The target was a helix-turn-helix transcriptional regulator from an unclassified Paenibacillus.

Target sequence: MTNQLTTREQYIQENTNAWSKRGAAFKERRTRMGLSRSRVAESIGTSESTLRRFELGYPVTRSELVARAYEIYLELWLQVVKDIELERGRFLIDQDADEAGKVTVTMREYKKVAEFDTGDAELNGKLAVAFCEGNGGGYGYAI

Starting antibody Fv, numbered sequentially along each chain: VH: QVQLVQSGAEVKKPGASVKVSCETSGYTFTNFYISWVRQAPGHGLEWMGWINPNSGNTNYAQKLQGRVTMTTDTSTSTAYMELRSLRSDDTAVYYCARMYAVAPLMDYWGQGTLVTVSS VL: DIQMTQSPSSVSASVGDRVTITCRASQGVHDFLAWFQHKPGKAPKLLIYAATLLFSGVPSRFSGSGSGTDFTLTISSLQPEDFATYYCQQSRRGTFTFGQGTRLEIK

All structures and binding effects described here are computed predictions, and none was measured.

The first mutant, heavy R98H + light L54Y, was predicted to be neutral. Heavy Arg98 had formed a salt bridge with target Glu87, whereas histidine found no lasting partner. Light Leu54 had made no consistent contact, and tyrosine only grazed target Ile84 and Arg88. Elsewhere, light Gly57 gained a backbone hydrogen bond with target Tyr139, light Glu81 came near the similarly charged target Glu122, and light Ser56 left target Arg88. Gains and losses may have cancelled. The starting design remained the reference, the best design so far and the one each new mutant was built on and compared with.

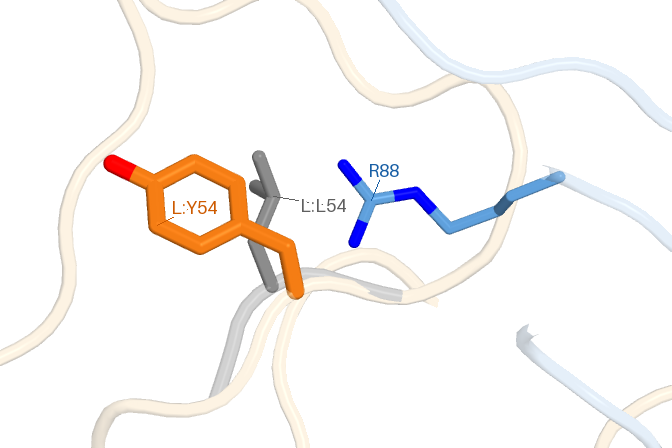
Light L54Y near target Arg88, with the old binder laid onto the new pose (old side chain gray, new one orange, target residues blue). Each close-up shows one of several predicted models, with close polar atoms joined by dashes; the text counts only contacts that most of the models share.

Light Y49D was predicted to be strongly deleterious. Although a framework residue, light Tyr49 had rested against target Trp77. The mutant could not be placed reliably, so there were no new contacts to read. A likely explanation is that a short, charged aspartate replaces little of an aromatic ring's surface and is costly to strip of water beside a tryptophan.

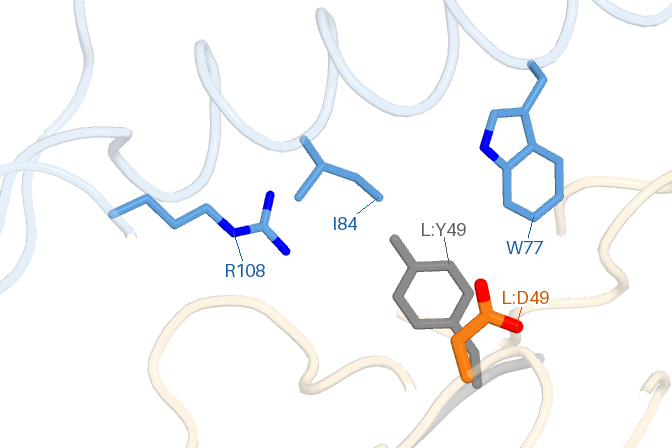
Light Y49D laid onto the earlier pose, with target Trp77, Ile84 and Arg108.

Heavy V102S + light F32I came out far behind in the prediction. Heavy Val102, in CDR-H3, had lain against target Tyr73, Leu76 and Val80, with its backbone hydrogen-bonded to Tyr73. Light Phe32, in CDR-L1, had covered target Arg39 and Glu42. No trustworthy pose emerged for the mutant. Serine would bring a small polar group to a hydrophobic patch, and isoleucine lacks a flat face to lay along long charged side chains, so either mutation could have been responsible.

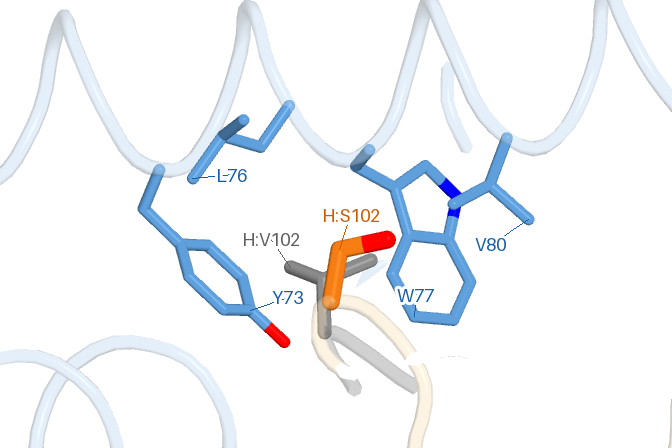
Heavy V102S laid onto the earlier pose, with target Tyr73, Leu76, Trp77 and Val80.

With light L54W, the modelled interaction was essentially unchanged. The leucine in CDR-L2 had no regular partner, and even tryptophan only brushed target Ile84. Like the earlier tyrosine, it suggested a position on the rim of the site, where a large ring buries little surface. The mutation was not kept.

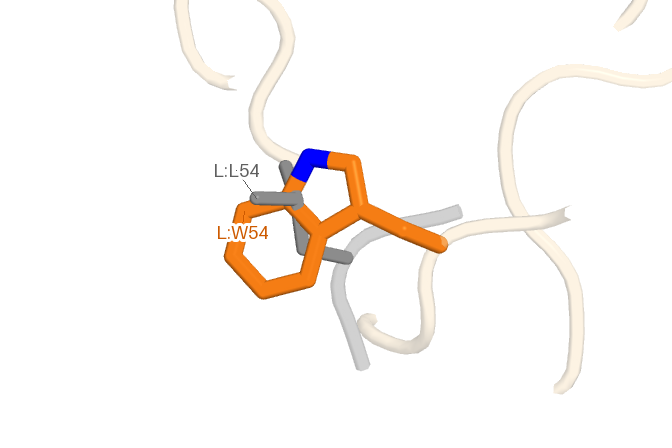
Light L54W, with no target residue close enough to be drawn.

Light F32V + light S56T ranked far lower than the reference. Light Phe32 had contacted target Arg39 and Glu42, and light Ser56 had touched target Arg88, but the mutant's placement was too uncertain to assign contacts. Serine to threonine is the milder change, and a branched aliphatic residue at light position 32 had now appeared in two large setbacks. That cast suspicion on the lost ring without isolating it.

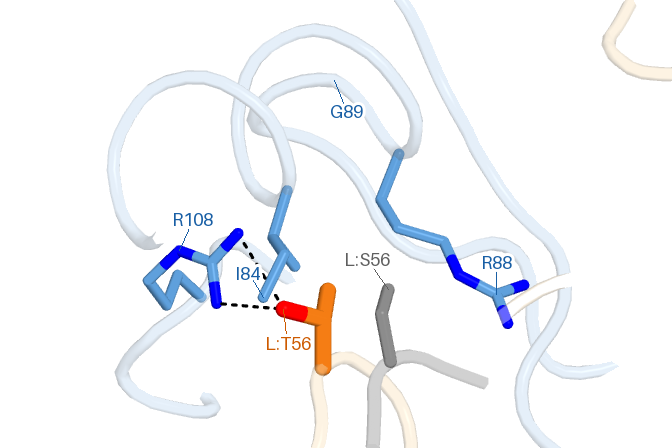
Light S56T with target Ile84, Arg88, Gly89 and Arg108.

Heavy Y108F + light D31N was predicted to destabilize the complex severely. Heavy Tyr108 had only skimmed target Glu87, while light Asp31 had hydrogen-bonded to target Ser36 and formed a salt bridge with target Arg39. The mutant gave no dependable pose. Asparagine keeps the size of aspartate and can still hydrogen-bond, but it has no charge to pair with an arginine. This made light D31N the likelier cause, though it was never tried alone.

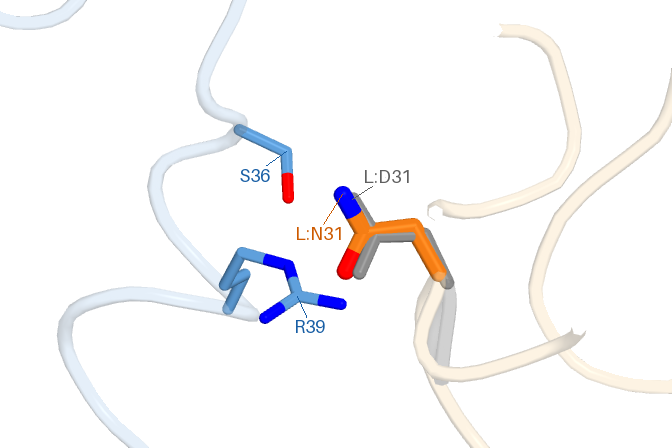
Light D31N laid onto the earlier pose, with target Ser36 and Arg39.

Heavy P53T + light F55L came out ahead in the prediction and became the reference. Light Phe55 had contacted target Ile84, and leucine reached both Ile84 and Arg88. Light Asp31 also gained a hydrogen bond to the backbone of target Ser36, while light Phe32 lost its contact with target Glu42. Leucine may fit better than a rigid ring between an isoleucine and the aliphatic stem of an arginine. Heavy position 53, in CDR-H2, had no steady contact as either proline or threonine, but an indirect effect through loop shape could not be excluded. Both mutations were carried forward.

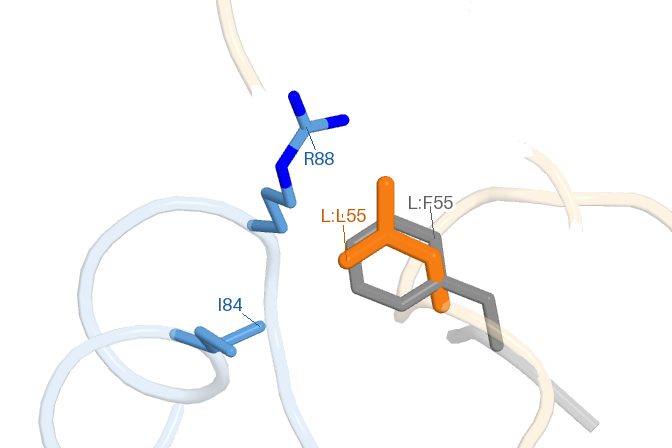
Light F55L with target Ile84 and Arg88.

Light F32P made the modelled interaction much weaker. In the new reference, light Phe32 still lay against target Arg39, and with proline no reliable pose was found. This single mutation showed that the position was sensitive in its own right. Proline may also distort the loop, but loss of the aromatic face was the simplest explanation covering isoleucine, valine and proline alike.

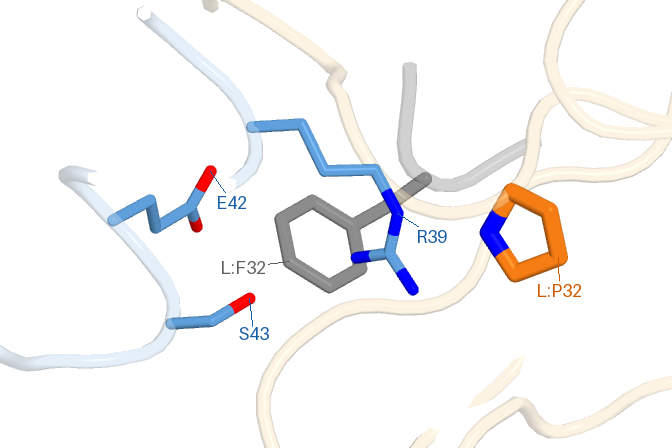
Light F32P with target Arg39, Glu42 and Ser43.

Heavy D107Y + light L54I was predicted to be highly deleterious. Heavy Asp107 had sat near the like charge of target Glu87 while making a backbone hydrogen bond to target Arg88. Tyrosine instead leaned on target Ile84, light Ile54 formed a backbone hydrogen bond with target Glu87, and the whole pose shifted. Heavy Tyr100 gained a hydrogen bond to target Asp83, and heavy Ala103 reached target Val80.

Against those gains, heavy Arg98 lost its salt bridge to target Glu87, heavy Val102 left target Val80, and heavy Ala103 lost its backbone hydrogen bond to target Arg39. Removing an apparent repulsion seemingly did not make up for the rearrangement of CDR-H3 on the target.

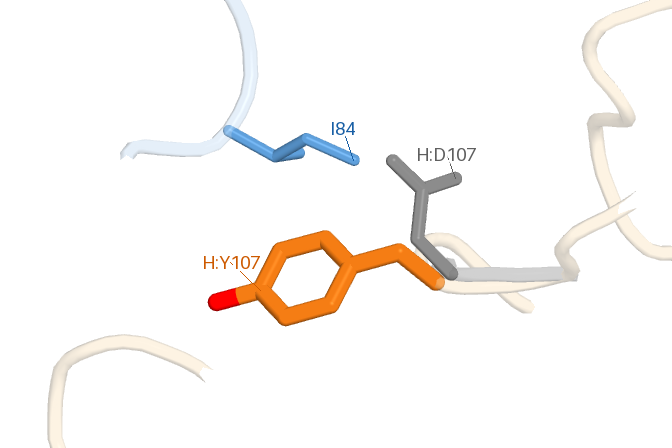
Heavy D107Y near target Ile84, with the old binder laid onto the new pose.

Heavy P104E was predicted to stabilize the complex. The proline in CDR-H3 had no consistent contact, whereas glutamate formed a salt bridge with target Arg39. That arginine already paired with light Asp31, so it now had an acidic partner from each chain. Heavy Val102 traded its packing against target Tyr73 for Trp77, and heavy Ala103 gave up its backbone hydrogen bond to target Arg39. The new charge pair probably outweighed that loss, although freeing the loop from proline may also have helped. This mutant became the reference.

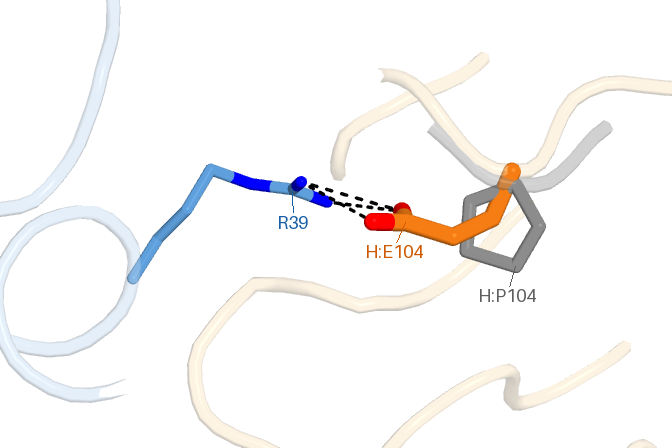
Heavy P104E with target Arg39.

Light L55D ranked much lower. Leucine had nestled against target Ile84 and Arg88, and aspartate exchanged that packing for a salt bridge to Arg88. Heavy Asp107 also gained a salt bridge to that arginine but lost its backbone hydrogen bond to it, and heavy Leu105 came away from target Ile84. Hydrophobic cover over Ile84 appeared to be worth more than the added charge pairs. Unlike heavy P104E, this acid displaced a side chain that was already packing on the target.

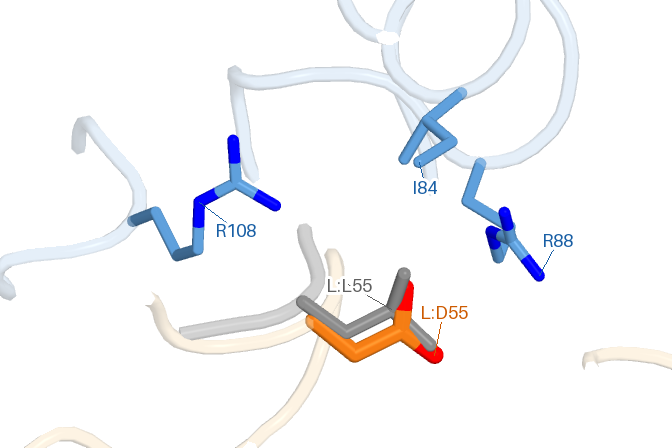
Light L55D with target Ile84, Arg88 and Arg108.

Heavy A101S came out level in the prediction and was not retained. Neither alanine nor serine made a lasting contact with the target. Even in the middle of CDR-H3, the added hydroxyl apparently had nothing to engage or disturb.

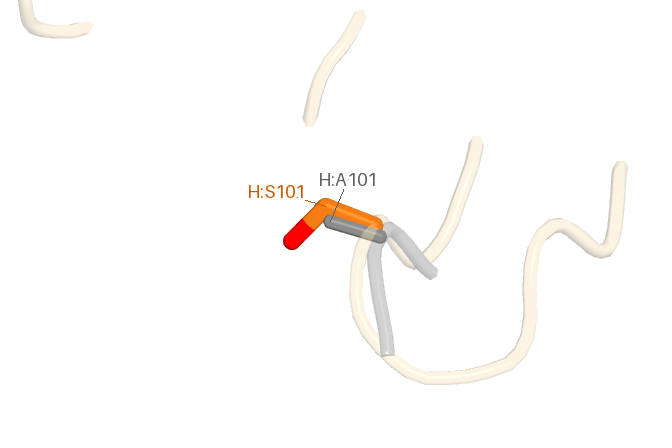
Heavy A101S, with no target residue near enough to be shown.

Heavy R98Y + light Y49F was predicted to be deleterious. Tyrosine at heavy position 98 lost the salt bridge to target Glu87 and found no substitute, while light Phe49 kept the contact with target Trp77. Heavy Val102 slipped off target Val80, and heavy Asp107 moved from the vicinity of target Glu87 into a salt bridge with Arg88. The missing arginine was the more visible loss. However, the earlier mutant carrying heavy R98H had lost the same bridge and stayed neutral, so the bulk of tyrosine or the missing hydroxyl at light position 49 may also have mattered.

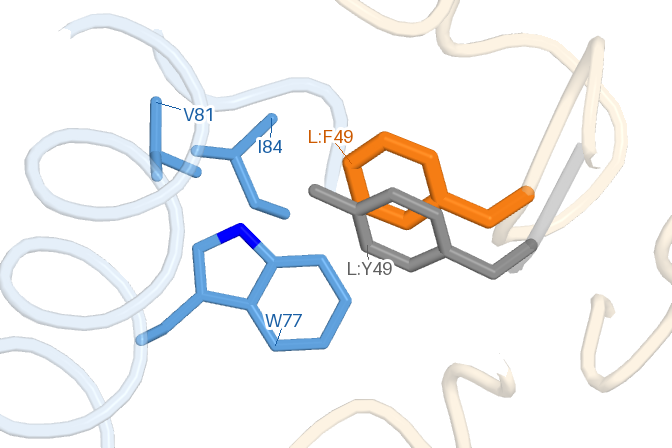
Light Y49F with target Trp77, Val81 and Ile84.

The modelled interaction got weaker with heavy A103S + heavy D107I. Serine kept alanine's contact with target Trp77. Isoleucine removed the like charge near target Glu87 and the backbone hydrogen bond to Arg88, settling against Ile84 and Arg88 instead. Heavy Tyr108 gained contact with target Glu87, and light Ser56 made a backbone hydrogen bond to target Arg88. Meanwhile, heavy Tyr100 left target Ile84, and heavy Val102 exchanged target Trp77 and Val80 for Tyr73. Both mutants that replaced heavy Asp107 thus pulled Val102 off target Val80, hinting that the aspartate helps position the loop, though neither changed it alone.

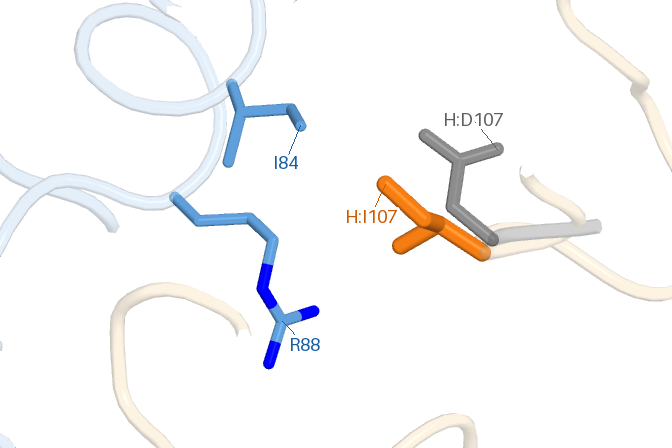
Heavy D107I with target Ile84 and Arg88, with the old binder laid onto the new pose.

Heavy Y108I ranked about the same as the reference, which stayed in place. Tyrosine had by now been resting on target Arg88, and isoleucine made only glancing contact with Glu87 and Arg88. The ring's packing at this position therefore seemed to contribute little.

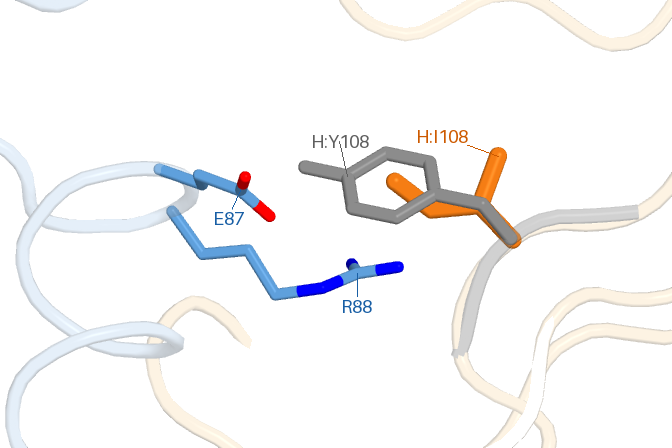
Heavy Y108I with target Glu87 and Arg88.

Light A50L fell far behind in the prediction. Light Ala50, in CDR-L2, had sat directly against target Trp77, and the leucine mutant could not be placed with confidence. Alanine probably already filled the available space, so a larger side chain would crowd the tryptophan despite being hydrophobic.

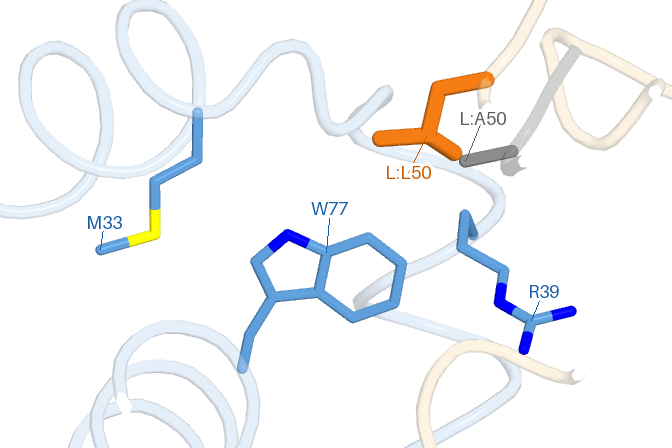
Light A50L with target Met33, Arg39 and Trp77.

Heavy Y100H + heavy V102F was predicted to be neutral and was not adopted. Heavy Tyr100 had spanned target Val80, Asp83 and Ile84, of which histidine kept only Val80. Phenylalanine retained valine's contacts with target Leu76 and Trp77 but swapped Val80 for Tyr73. Also lost were the salt bridge from heavy Glu104 to target Arg39 and the packing of heavy Leu105 on target Ile84 and of light Leu53 on target Trp77. The larger ring may have compensated, but the contacts did not really explain why these losses cost so little.

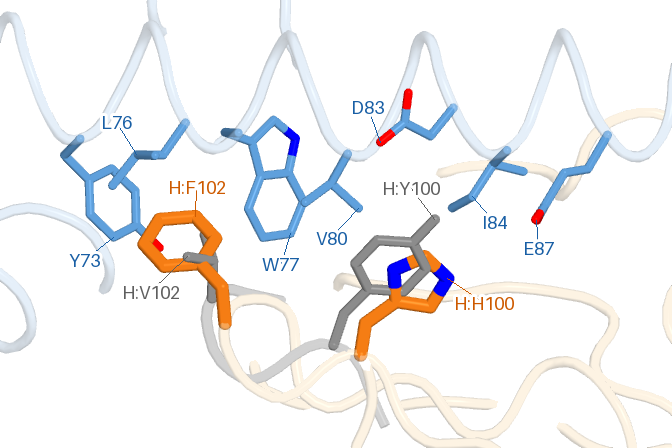
Heavy Y100H + heavy V102F with target Tyr73, Leu76, Trp77, Val80, Asp83, Ile84 and Glu87.

The best design overall carried heavy P53T + heavy P104E + light F55L. It ranked higher than the starting design, and its interface was predicted with moderate confidence.

Final sequence: VH: QVQLVQSGAEVKKPGASVKVSCETSGYTFTNFYISWVRQAPGHGLEWMGWINTNSGNTNYAQKLQGRVTMTTDTSTSTAYMELRSLRSDDTAVYYCARMYAVAELMDYWGQGTLVTVSS VL: DIQMTQSPSSVSASVGDRVTITCRASQGVHDFLAWFQHKPGKAPKLLIYAATLLLSGVPSRFSGSGSGTDFTLTISSLQPEDFATYYCQQSRRGTFTFGQGTRLEIK

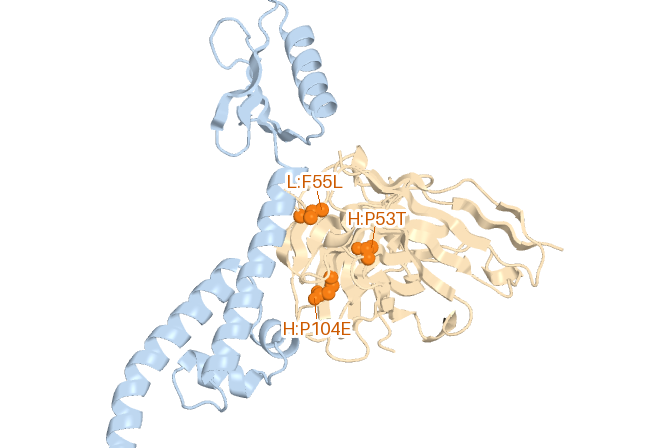
The whole final complex, with the target pale blue, the binder pale orange and the side chains that differ from the start as orange spheres.

Against this target, the predictions favored a binder that matched two different surfaces. On the charged one, target Arg39 was best met by acids at light 31 and heavy 104 and an aromatic ring at light 32, while light His30 and Arg92 engaged target Glu42. On the largely hydrophobic helix face, target Trp77 was best met by an aromatic residue at light 49 and a small one at light 50, with light Leu53 and heavy Ala103 alongside. Heavy Tyr100 and a hydrophobic residue at heavy 102 covered the region around target Val80, and leucines at light 55 and heavy 105 covered target Ile84. Near target Glu87 and Arg88, keeping heavy Arg98 and Asp107 was the safer choice, although that evidence came only from paired mutations.

The predictions disfavored acids in place of the packing residues at light 49 and 55, extra bulk at light 50 and loss of the ring at light 32. Less certainly, they also disfavored neutralizing light Asp31 or putting a large hydrophobic residue at heavy 107. Light 54, heavy 101 and heavy 108 tolerated the single mutations tried there but offered no predicted gain.